Side-chain swaps in a nanobody against a Pseudobutyrivibrio CDI immunity protein

The target was a CDI immunity protein domain-containing protein from Pseudobutyrivibrio, possibly just one domain of it.

Target sequence: MDLLQELLFLVFQVDGKLDTTAMLRLADNKAAGIEGITCSYNPDDEDYRDGYVTIDYWLGIEDETQYIEKEKFYNALSKLCDKHLEINPEDGEKIRKYLYKIKNDLKI

Starting nanobody, numbered sequentially along the chain: QVQLQESGGGLVQSGGSLRLSCAASRNSPFLFLMGWYRQAPGNQRELVASILYSGVTAYVDSVKGRFTISRDIAENTVYLQMNSLNPEDTAVYYCKGKSLRGGIIIDYWGKGTQVTVSS

In silico complex, binder last:
């Protein structure tokens, strides 16, 4: 499991199910996270880099940042959402709305 | 019930090496972050090294280049390889793990293993 997949598991899932509240926060704030690991594409962030989503993580010593290409991030998140919608199609309008906002904010 | 069991401590001469192990019980929840802490007499417990499930690591400056944290996912075990030991590394070493359940982070601690480095 790489860092992107770990982020998706920890931040965008609760008990193995997609966390639509985390998706709303990402759509609204261009950032989402839990204690110790967050992602962001908010231009106001100091470590913002155009074309990337930052993953900031804290291992108890100092903050570390990795940069993930925005298309790789979006494709991984979208795939997680598609898997969820196969089982829970009733969430489709809400999830597609969040993905649309996220895609626009990422400029893809 | 989560149990973290440390092993591998002991007495070693300055310049020597030790390898610590921390095994999580078979019934452990997923531990997304594991780490080693140490506490010398009269001091606060301090983080030494940590590792994410993805394999990303961090080290306190005083051990960089000498200590290596690693993880065996299949054995549910984290290791601390300690090389070039000096007397200032003498401490009780504790394993720590973090899980996430229902959106809540839960910490688990081992009972510790003594490392003593003689001159």
């Amino acid at each position: 499991m790489d860092l992107l997949q770990e982020l998706l598991f920890l931040v965008f899932q609760v008990d193995g199910k997609l966390d639509t509240t985390a998706m709303l926060r990402l759509a609204d704030n261009k950032a989402a996270g839990i204690e110790g690991i967050t992602c962001s594409y908010n231009p106001d962030d100091e470590d913002y880099r155009d074309g990337y989503v930052t993953i900031d993580y804290w291992l108890g010593i100092e903050d570390e940042t990795q940069y993930i290409e925005k298309e790789k991030f979006y494709n991984a998140l979208s795939k997680l959402c598609d898997k969820h919608l196969e089982i829970n199609p009733e969430d489709g309008e809400k999830i597609r709305k969040y993905l649309y906002k996220i895609k626009n904010d990422l400029k893809i | 019930q989560v149990q973290l069991q440390e092993s591998g401590g002991g007495l070693v001469q300055s310049g020597g090496s030790l390898r610590l192990s921390c095994a999580a019980s078979r019934n452990s929840p997923f531990l997304f972050l594991m780490g080693w802490y140490r506490q010398a007499p009269g001091n606060q417990r301090e983080l030494v090294a940590s590792i994410l499930y993805s394999g990303v690591t961090a080290y306190v400056d005083s051990v960089k280049g000498r200590f290596t944290i690693s993880r065996d996912i299949a054995e549910n075990t984290v290791y601390l390889q300690m090389n070039s030991l000096n007397p200032e590394d003498t401490a009780v070493y504790y394993c720590k793990g973090k899980s996430l359940r229902g959106g809540i982070i839960i910490d688990y601690w081992g009972k510790g293993t003594q490392v003593t480095v003689s001159s």

Every structure and binding outcome here came from prediction, and none from experiment.

The first variant, Ser54Asp in the binder's CDR2, was predicted to bind far more weakly than the starting design. Ser54 had rested against the target's Asp2 and hydrogen-bonded to its Glu6 through both backbone and side chain. With aspartate, the nanobody could not be placed reliably. Trading a hydrogen-bond donor for a negative charge beside two acidic residues was a likely cause.

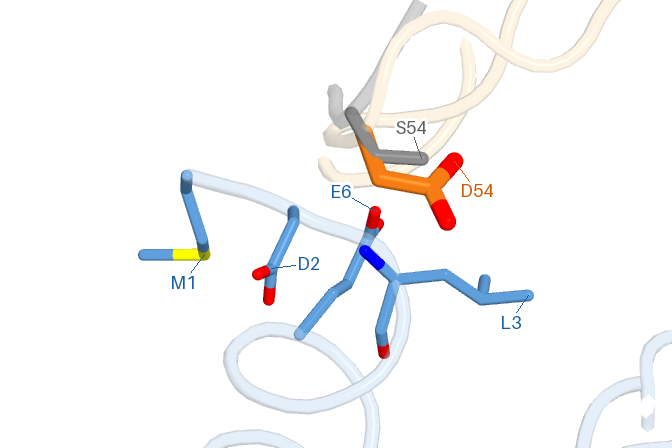
Ser54Asp laid onto the earlier pose near target Met1, Asp2, Leu3 and Glu6, with the old side chain gray, the new one orange and target residues blue. Only one of the repeated predictions is pictured each time, with dashes for its possible hydrogen bonds; the description keeps to bonds found in a majority of the models.

Leu100Glu, in CDR3, was expected to enhance affinity and became the running best. The leucine had touched the target's Leu10, whereas glutamate hydrogen-bonded to the backbone of target Asp15. The binder's Gly102 gained a backbone hydrogen bond to Asp15 too, and its Val56 moved from target Tyr57 to Leu3. The new bonds to this target loop may have outweighed the cost of bringing glutamate near Asp15's negative charge.

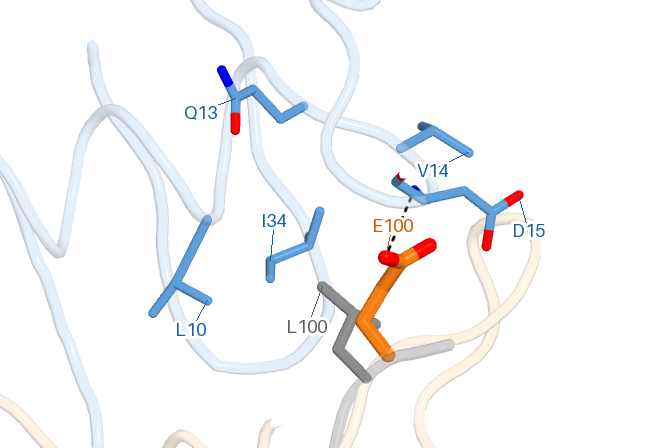
Leu100Glu with target Leu10, Gln13, Val14, Asp15 and Ile34.

Thr57Pro, in CDR2, came out behind the running best in the prediction. Both side chains only grazed the target's Leu59, and the binder's Val60 even gained a contact with target Ile61, so the contacts did not explain the loss. Proline restricts the backbone and lacks an amide hydrogen, which may have disturbed the nanobody itself.

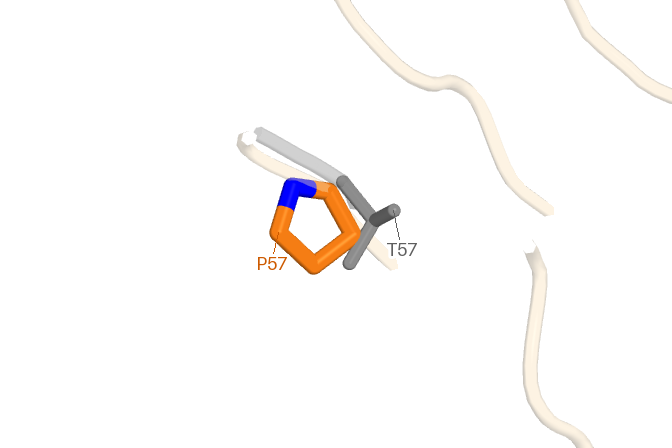
Thr57Pro, with no target residue near enough to be drawn.

Ser54His was predicted to be highly damaging. Histidine kept the backbone hydrogen bond to the target's Glu6 and lay against Met1, Glu6 and Phe9, but the side-chain hydrogen bond was gone. The binder's Phe30 left target Phe9 for Leu10, Gln13 and Asp15, while its Tyr53 lost Met1 and its Gly102 lost Asp15. The ring seemed to fit only by rearranging other parts of the interface.

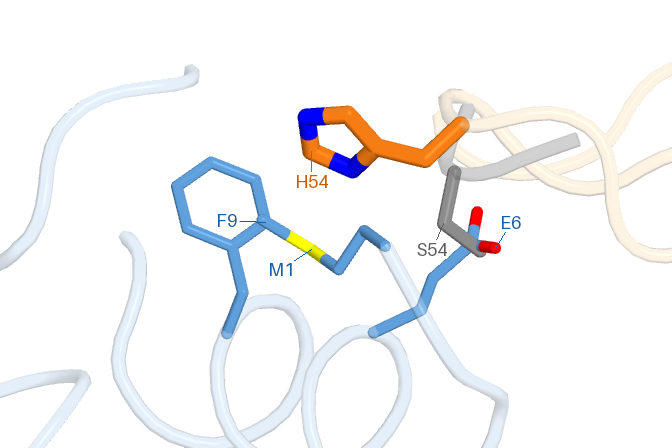
Ser54His with target Met1, Glu6 and Phe9, the old binder laid onto the new pose.

With Gly103Lys in CDR3, the nanobody was predicted to bind more tightly, and the swap joined Leu100Glu in the running best. Glycine had only brushed the target's Val14. Lysine lay along Val14, Asp19 and Ile34, formed a salt bridge with Asp19 and hydrogen-bonded to the backbone of Val11. The binder's Ile105 also gained contact with Ile34. Lysine probably suited the site because its hydrocarbon stem could cover nonpolar residues while its charged tip reached an acid.

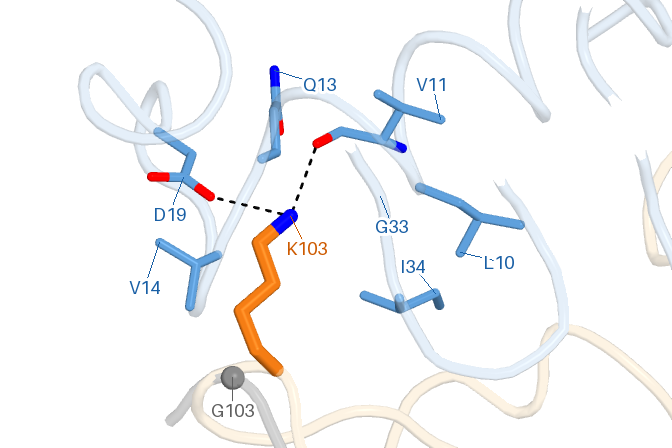
Gly103Lys with target Leu10, Val11, Val14, Asp19 and Ile34.

Ser54Lys was expected to reduce affinity sharply. Serine had been hydrogen-bonded to the target's Glu6 and in contact with Asp2, and the lysine variant had no dependable binding arrangement. A positive charge might look ideal beside those acids, but both charges had now fared badly here, suggesting that size and hydrogen-bond geometry mattered more.

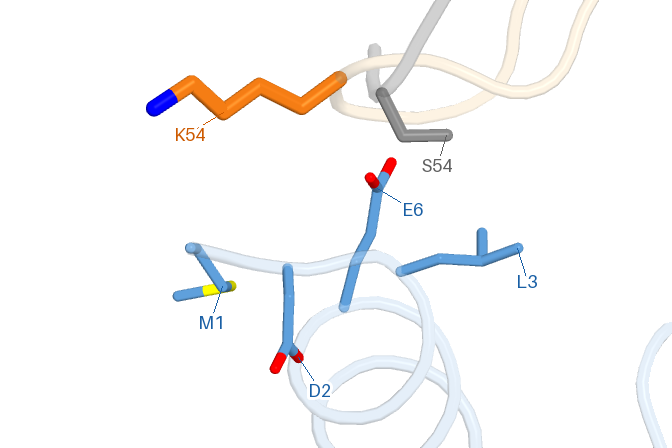
Ser54Lys with target Met1, Asp2, Leu3 and Glu6.

Phe32Tyr, in CDR1, was predicted to be tolerated, with no clear gain, so phenylalanine stayed. It had contacted the target's Leu10 and Ile37, and tyrosine retained only Leu10. The added hydroxyl found no partner on the target, but keeping an aromatic ring against the helix was apparently enough.

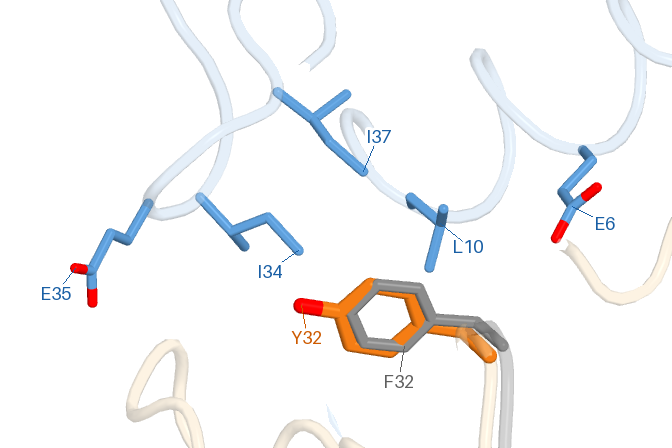
Phe32Tyr with target Glu6, Leu10, Ile34, Glu35 and Ile37.

Gly102Ser, in CDR3, came out level with the running best in the prediction and was not kept. Serine preserved glycine's backbone hydrogen bond to the target's Asp15 and added a side-chain bond to the same residue. An exposed hydroxyl can bond to water just as readily, which may be why the addition made little difference.

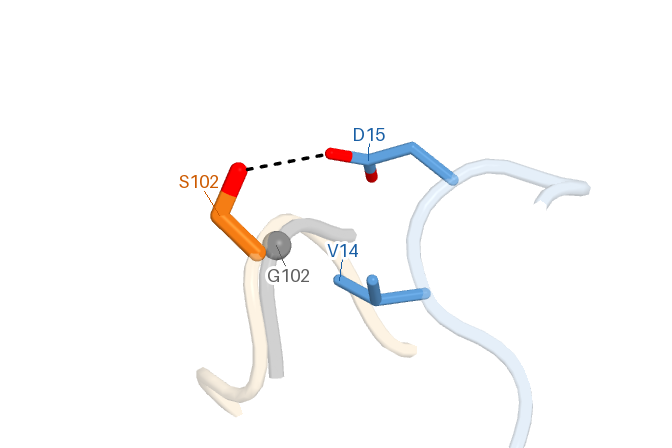
Gly102Ser with target Val14 and Asp15.

Ile105Val, also in CDR3, was predicted to be advantageous and was carried forward with Leu100Glu and Gly103Lys. Isoleucine had contacted the target's Ile34, while valine met both Ile34 and Glu35. The binder's Lys103 also gained a hydrogen bond to the backbone of target Leu10. Removing a single carbon may have let CDR3 settle more closely against the target.

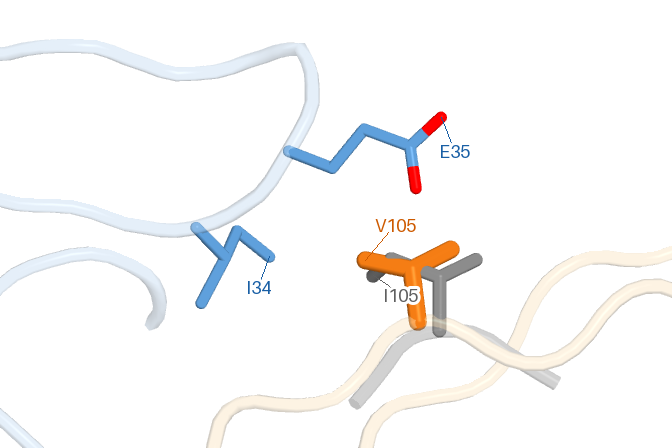
Ile105Val with target Ile34 and Glu35.

Ser54Phe fell far behind the running best in the prediction. Like histidine, phenylalanine touched the target's Met1, Glu6 and Phe9 and kept the backbone hydrogen bond to Glu6, but lost the side-chain bond. The nanobody shifted on the target, its Phe32 leaving Leu10 and its Tyr53 leaving Met1. New contacts, including a salt bridge from binder Lys98 to target Glu35, did not compensate. The site again appeared to need serine's small size and hydroxyl.

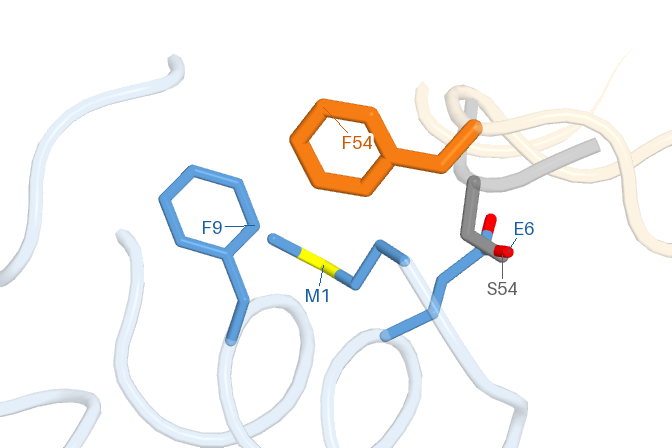
Ser54Phe with target Met1, Glu6 and Phe9, the old binder laid onto the new pose.

Gly102Val was predicted to bind much more weakly. Valine touched the target's Val14 but gave up the backbone hydrogen bond to Asp15. Further away, the binder's Leu33 lost target Leu59, and its Val56 moved from Leu3 to Tyr57. Since serine had been accepted here, the problem was probably valine's branched bulk, which could have kept the loop from the shape needed to reach Asp15.

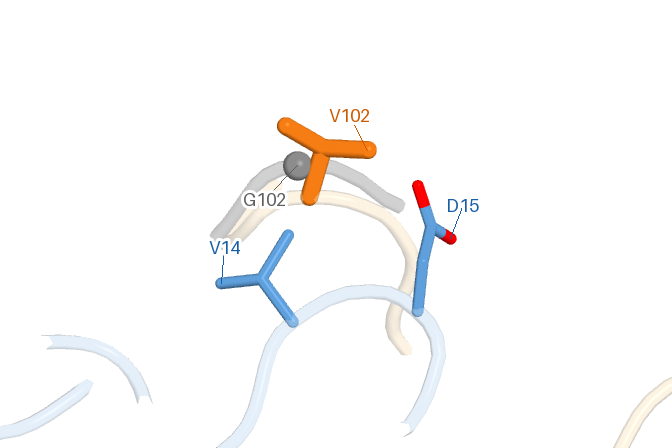
Gly102Val with target Val14 and Asp15.

Gly102Ser, tried again on the running best that now contained Val105, left predicted affinity essentially unchanged and was not adopted. As before, the backbone hydrogen bond to the target's Asp15 survived and the hydroxyl added another. Across the swaps at this position, the outcome tracked whether the backbone bond was kept.

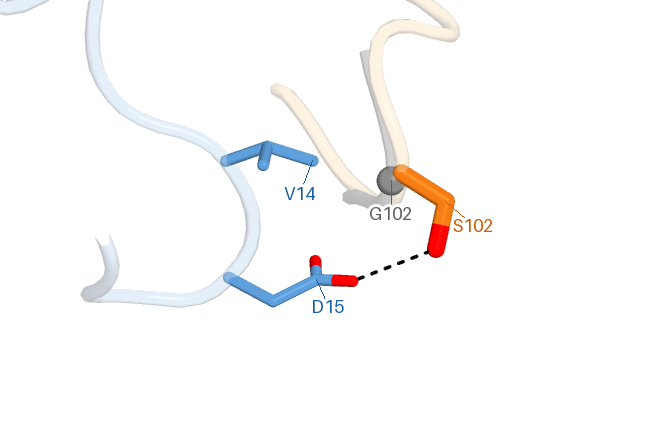
Gly102Ser in the Val105 design, with target Val14 and Asp15.

The CDR2 swap Ser50Thr was predicted to be neutral, and serine remained. Threonine made the same hydrogen bond to the backbone of the target's Leu59, although the binder's Leu33 lost its contact with that residue. With the hydroxyl preserved, an extra methyl group seemed to matter little.

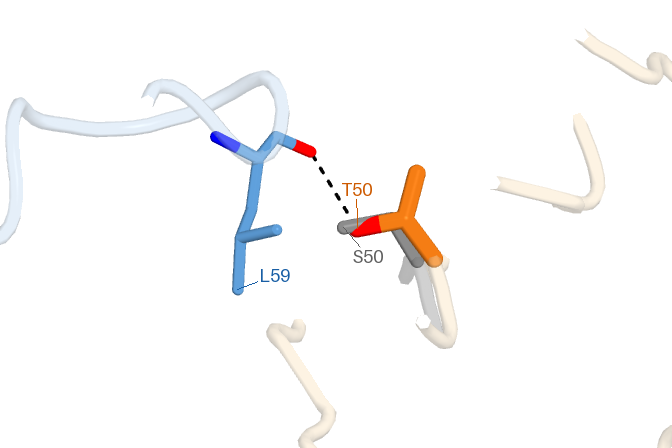
Ser50Thr with target Leu59.

A large drop in affinity was expected from Leu52Asn, also in CDR2. Leucine had nestled among the target's Glu6, Tyr57 and Leu59, spanning the helix and the neighbouring strand and loop. With asparagine, the prediction did not settle on a trustworthy complex. The two side chains are similar in size, so the likely trouble was a polar amide in a place suited to nonpolar packing.

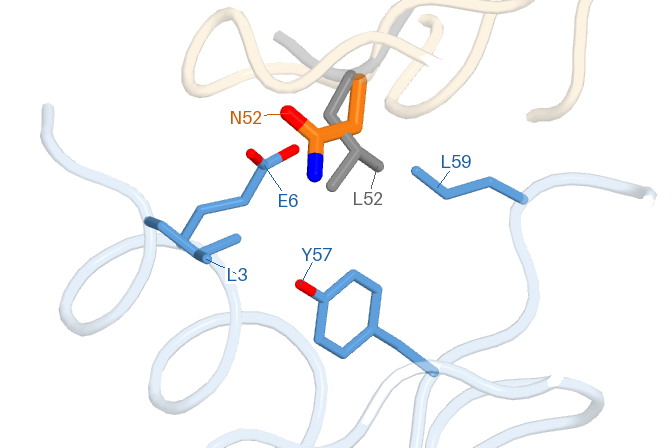
Leu52Asn laid onto the earlier pose, with target Leu3, Glu6, Tyr57 and Leu59.

Phe32Arg was predicted to be severely damaging. In the running best, phenylalanine covered the target's Leu10, Ile34 and Ile37. Arginine kept Leu10 and Ile34 and hydrogen-bonded to the backbone of Glu35, but missed Ile37. The binder's Leu33 also lost target Leu59, and its Ser54 lost Asp2. Tyrosine had given up Ile37 without a clear penalty, so the likelier cause was placing a flexible, charged side chain on a hydrophobic patch in place of an aromatic ring.

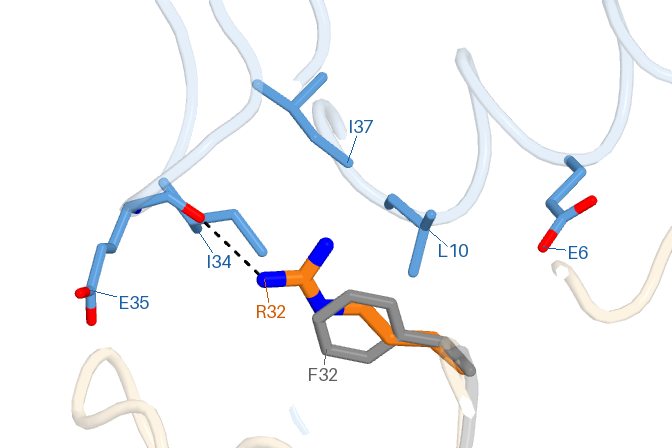
Phe32Arg with target Glu6, Leu10, Ile34, Glu35 and Ile37.

The CDR1 variant Leu33Asp was predicted to bind far more weakly. Leucine had leaned against the target's Leu59, and with aspartate the nanobody's placement became uncertain. That contact had also vanished in the tolerated Ser50Thr variant, so its loss alone was an unlikely explanation. Burying a charge near Leu59, or unsettling the nanobody's own packing, may have cost more.

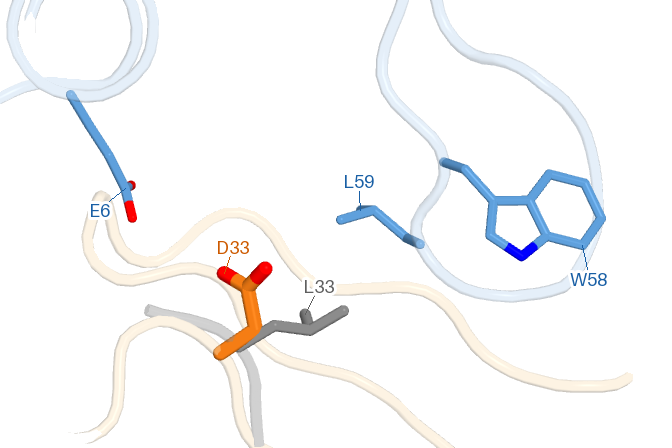
Leu33Asp laid onto the earlier pose, with target Glu6, Trp58 and Leu59.

Ser50Gly came out well behind in the prediction, a large loss for a small change. Removing the side chain removed the hydrogen bond to the backbone of the target's Leu59, and glycine made no lasting contact in its place. Together with the threonine result, this pointed to the hydroxyl as the important feature.

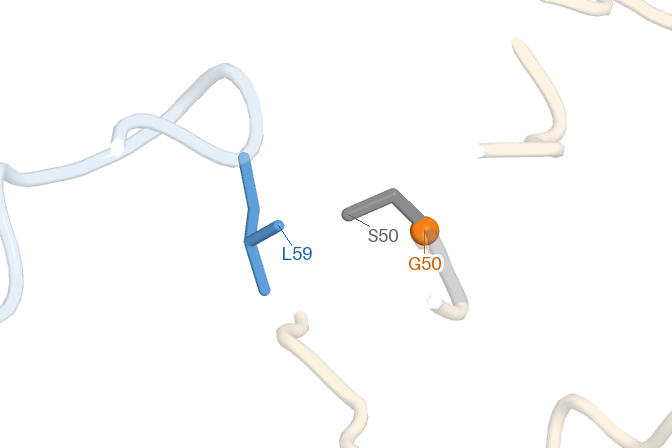
Ser50Gly with target Leu59.

Ser50Phe was expected to reduce affinity greatly. Serine's hydrogen bond to the target's Leu59 backbone was impossible for phenylalanine, and no reliable bound position emerged. The ring may also have been too large for the space beside that loop. Among the replacements tried here, only the small one with a hydroxyl had been tolerated.

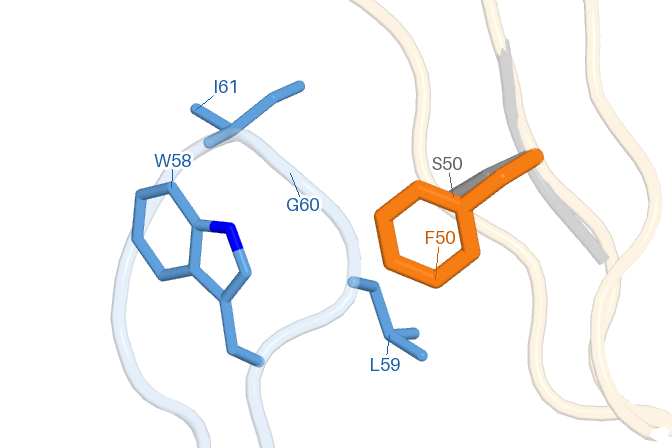
Ser50Phe laid onto the earlier pose, with target Trp58, Leu59, Gly60 and Ile61.

The best design overall was Leu100Glu/Gly103Lys/Ile105Val, with all its swaps in CDR3. It was predicted to bind far more tightly than the starting nanobody, and its interface was modelled with confidence.

Final sequence: QVQLQESGGGLVQSGGSLRLSCAASRNSPFLFLMGWYRQAPGNQRELVASILYSGVTAYVDSVKGRFTISRDIAENTVYLQMNSLNPEDTAVYYCKGKSERGKIVIDYWGKGTQVTVSS

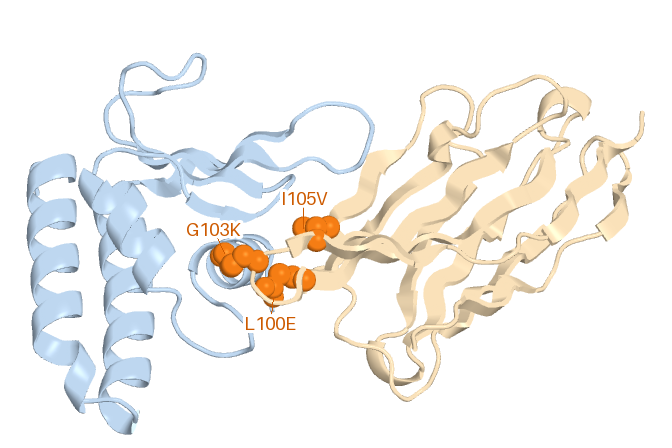
The whole final complex, with the target pale blue, the binder pale orange and the side chains that differ from the start as orange spheres.

Against this target, the predictions favored preserving a core of closely fitted CDR1 and CDR2 residues. The binder did best with serine at position 54, hydrogen-bonded to target Glu6, and serine or threonine at 50, bonded to the backbone of target Leu59. It also favored an aromatic ring at 32 against target Leu10, and leucine at 33 and 52 around target Leu59. The binder's Phe30, Leu47, Tyr53, Val56 and Ala58 contributed contacts too, but were never varied.

The predicted gains lay in CDR3. Position 103 favored lysine, long enough to cross the target's Val14 and Ile34 and pair with Asp19. Position 105 favored a compact valine against target Ile34 and Glu35, and position 102 favored glycine or serine, which kept the backbone bond to target Asp15. Glutamate was preferred to leucine at 100, though the reason was less secure: in the final model it touched target Ile34 and remained near Asp15's like charge, without its earlier hydrogen bond.

The predictions argued against charged or bulky residues at binder position 54, losing the hydroxyl at 50, charge at 32 or 33, a polar amide at 52, proline at 57 and branched bulk at 102. Added positive charge was favored at 103, where it reached an acidic partner, but not at 32 or 54, despite the acids nearby. New contacts generally helped the predicted binding only when the existing hydrogen bonds and hydrophobic core stayed in place.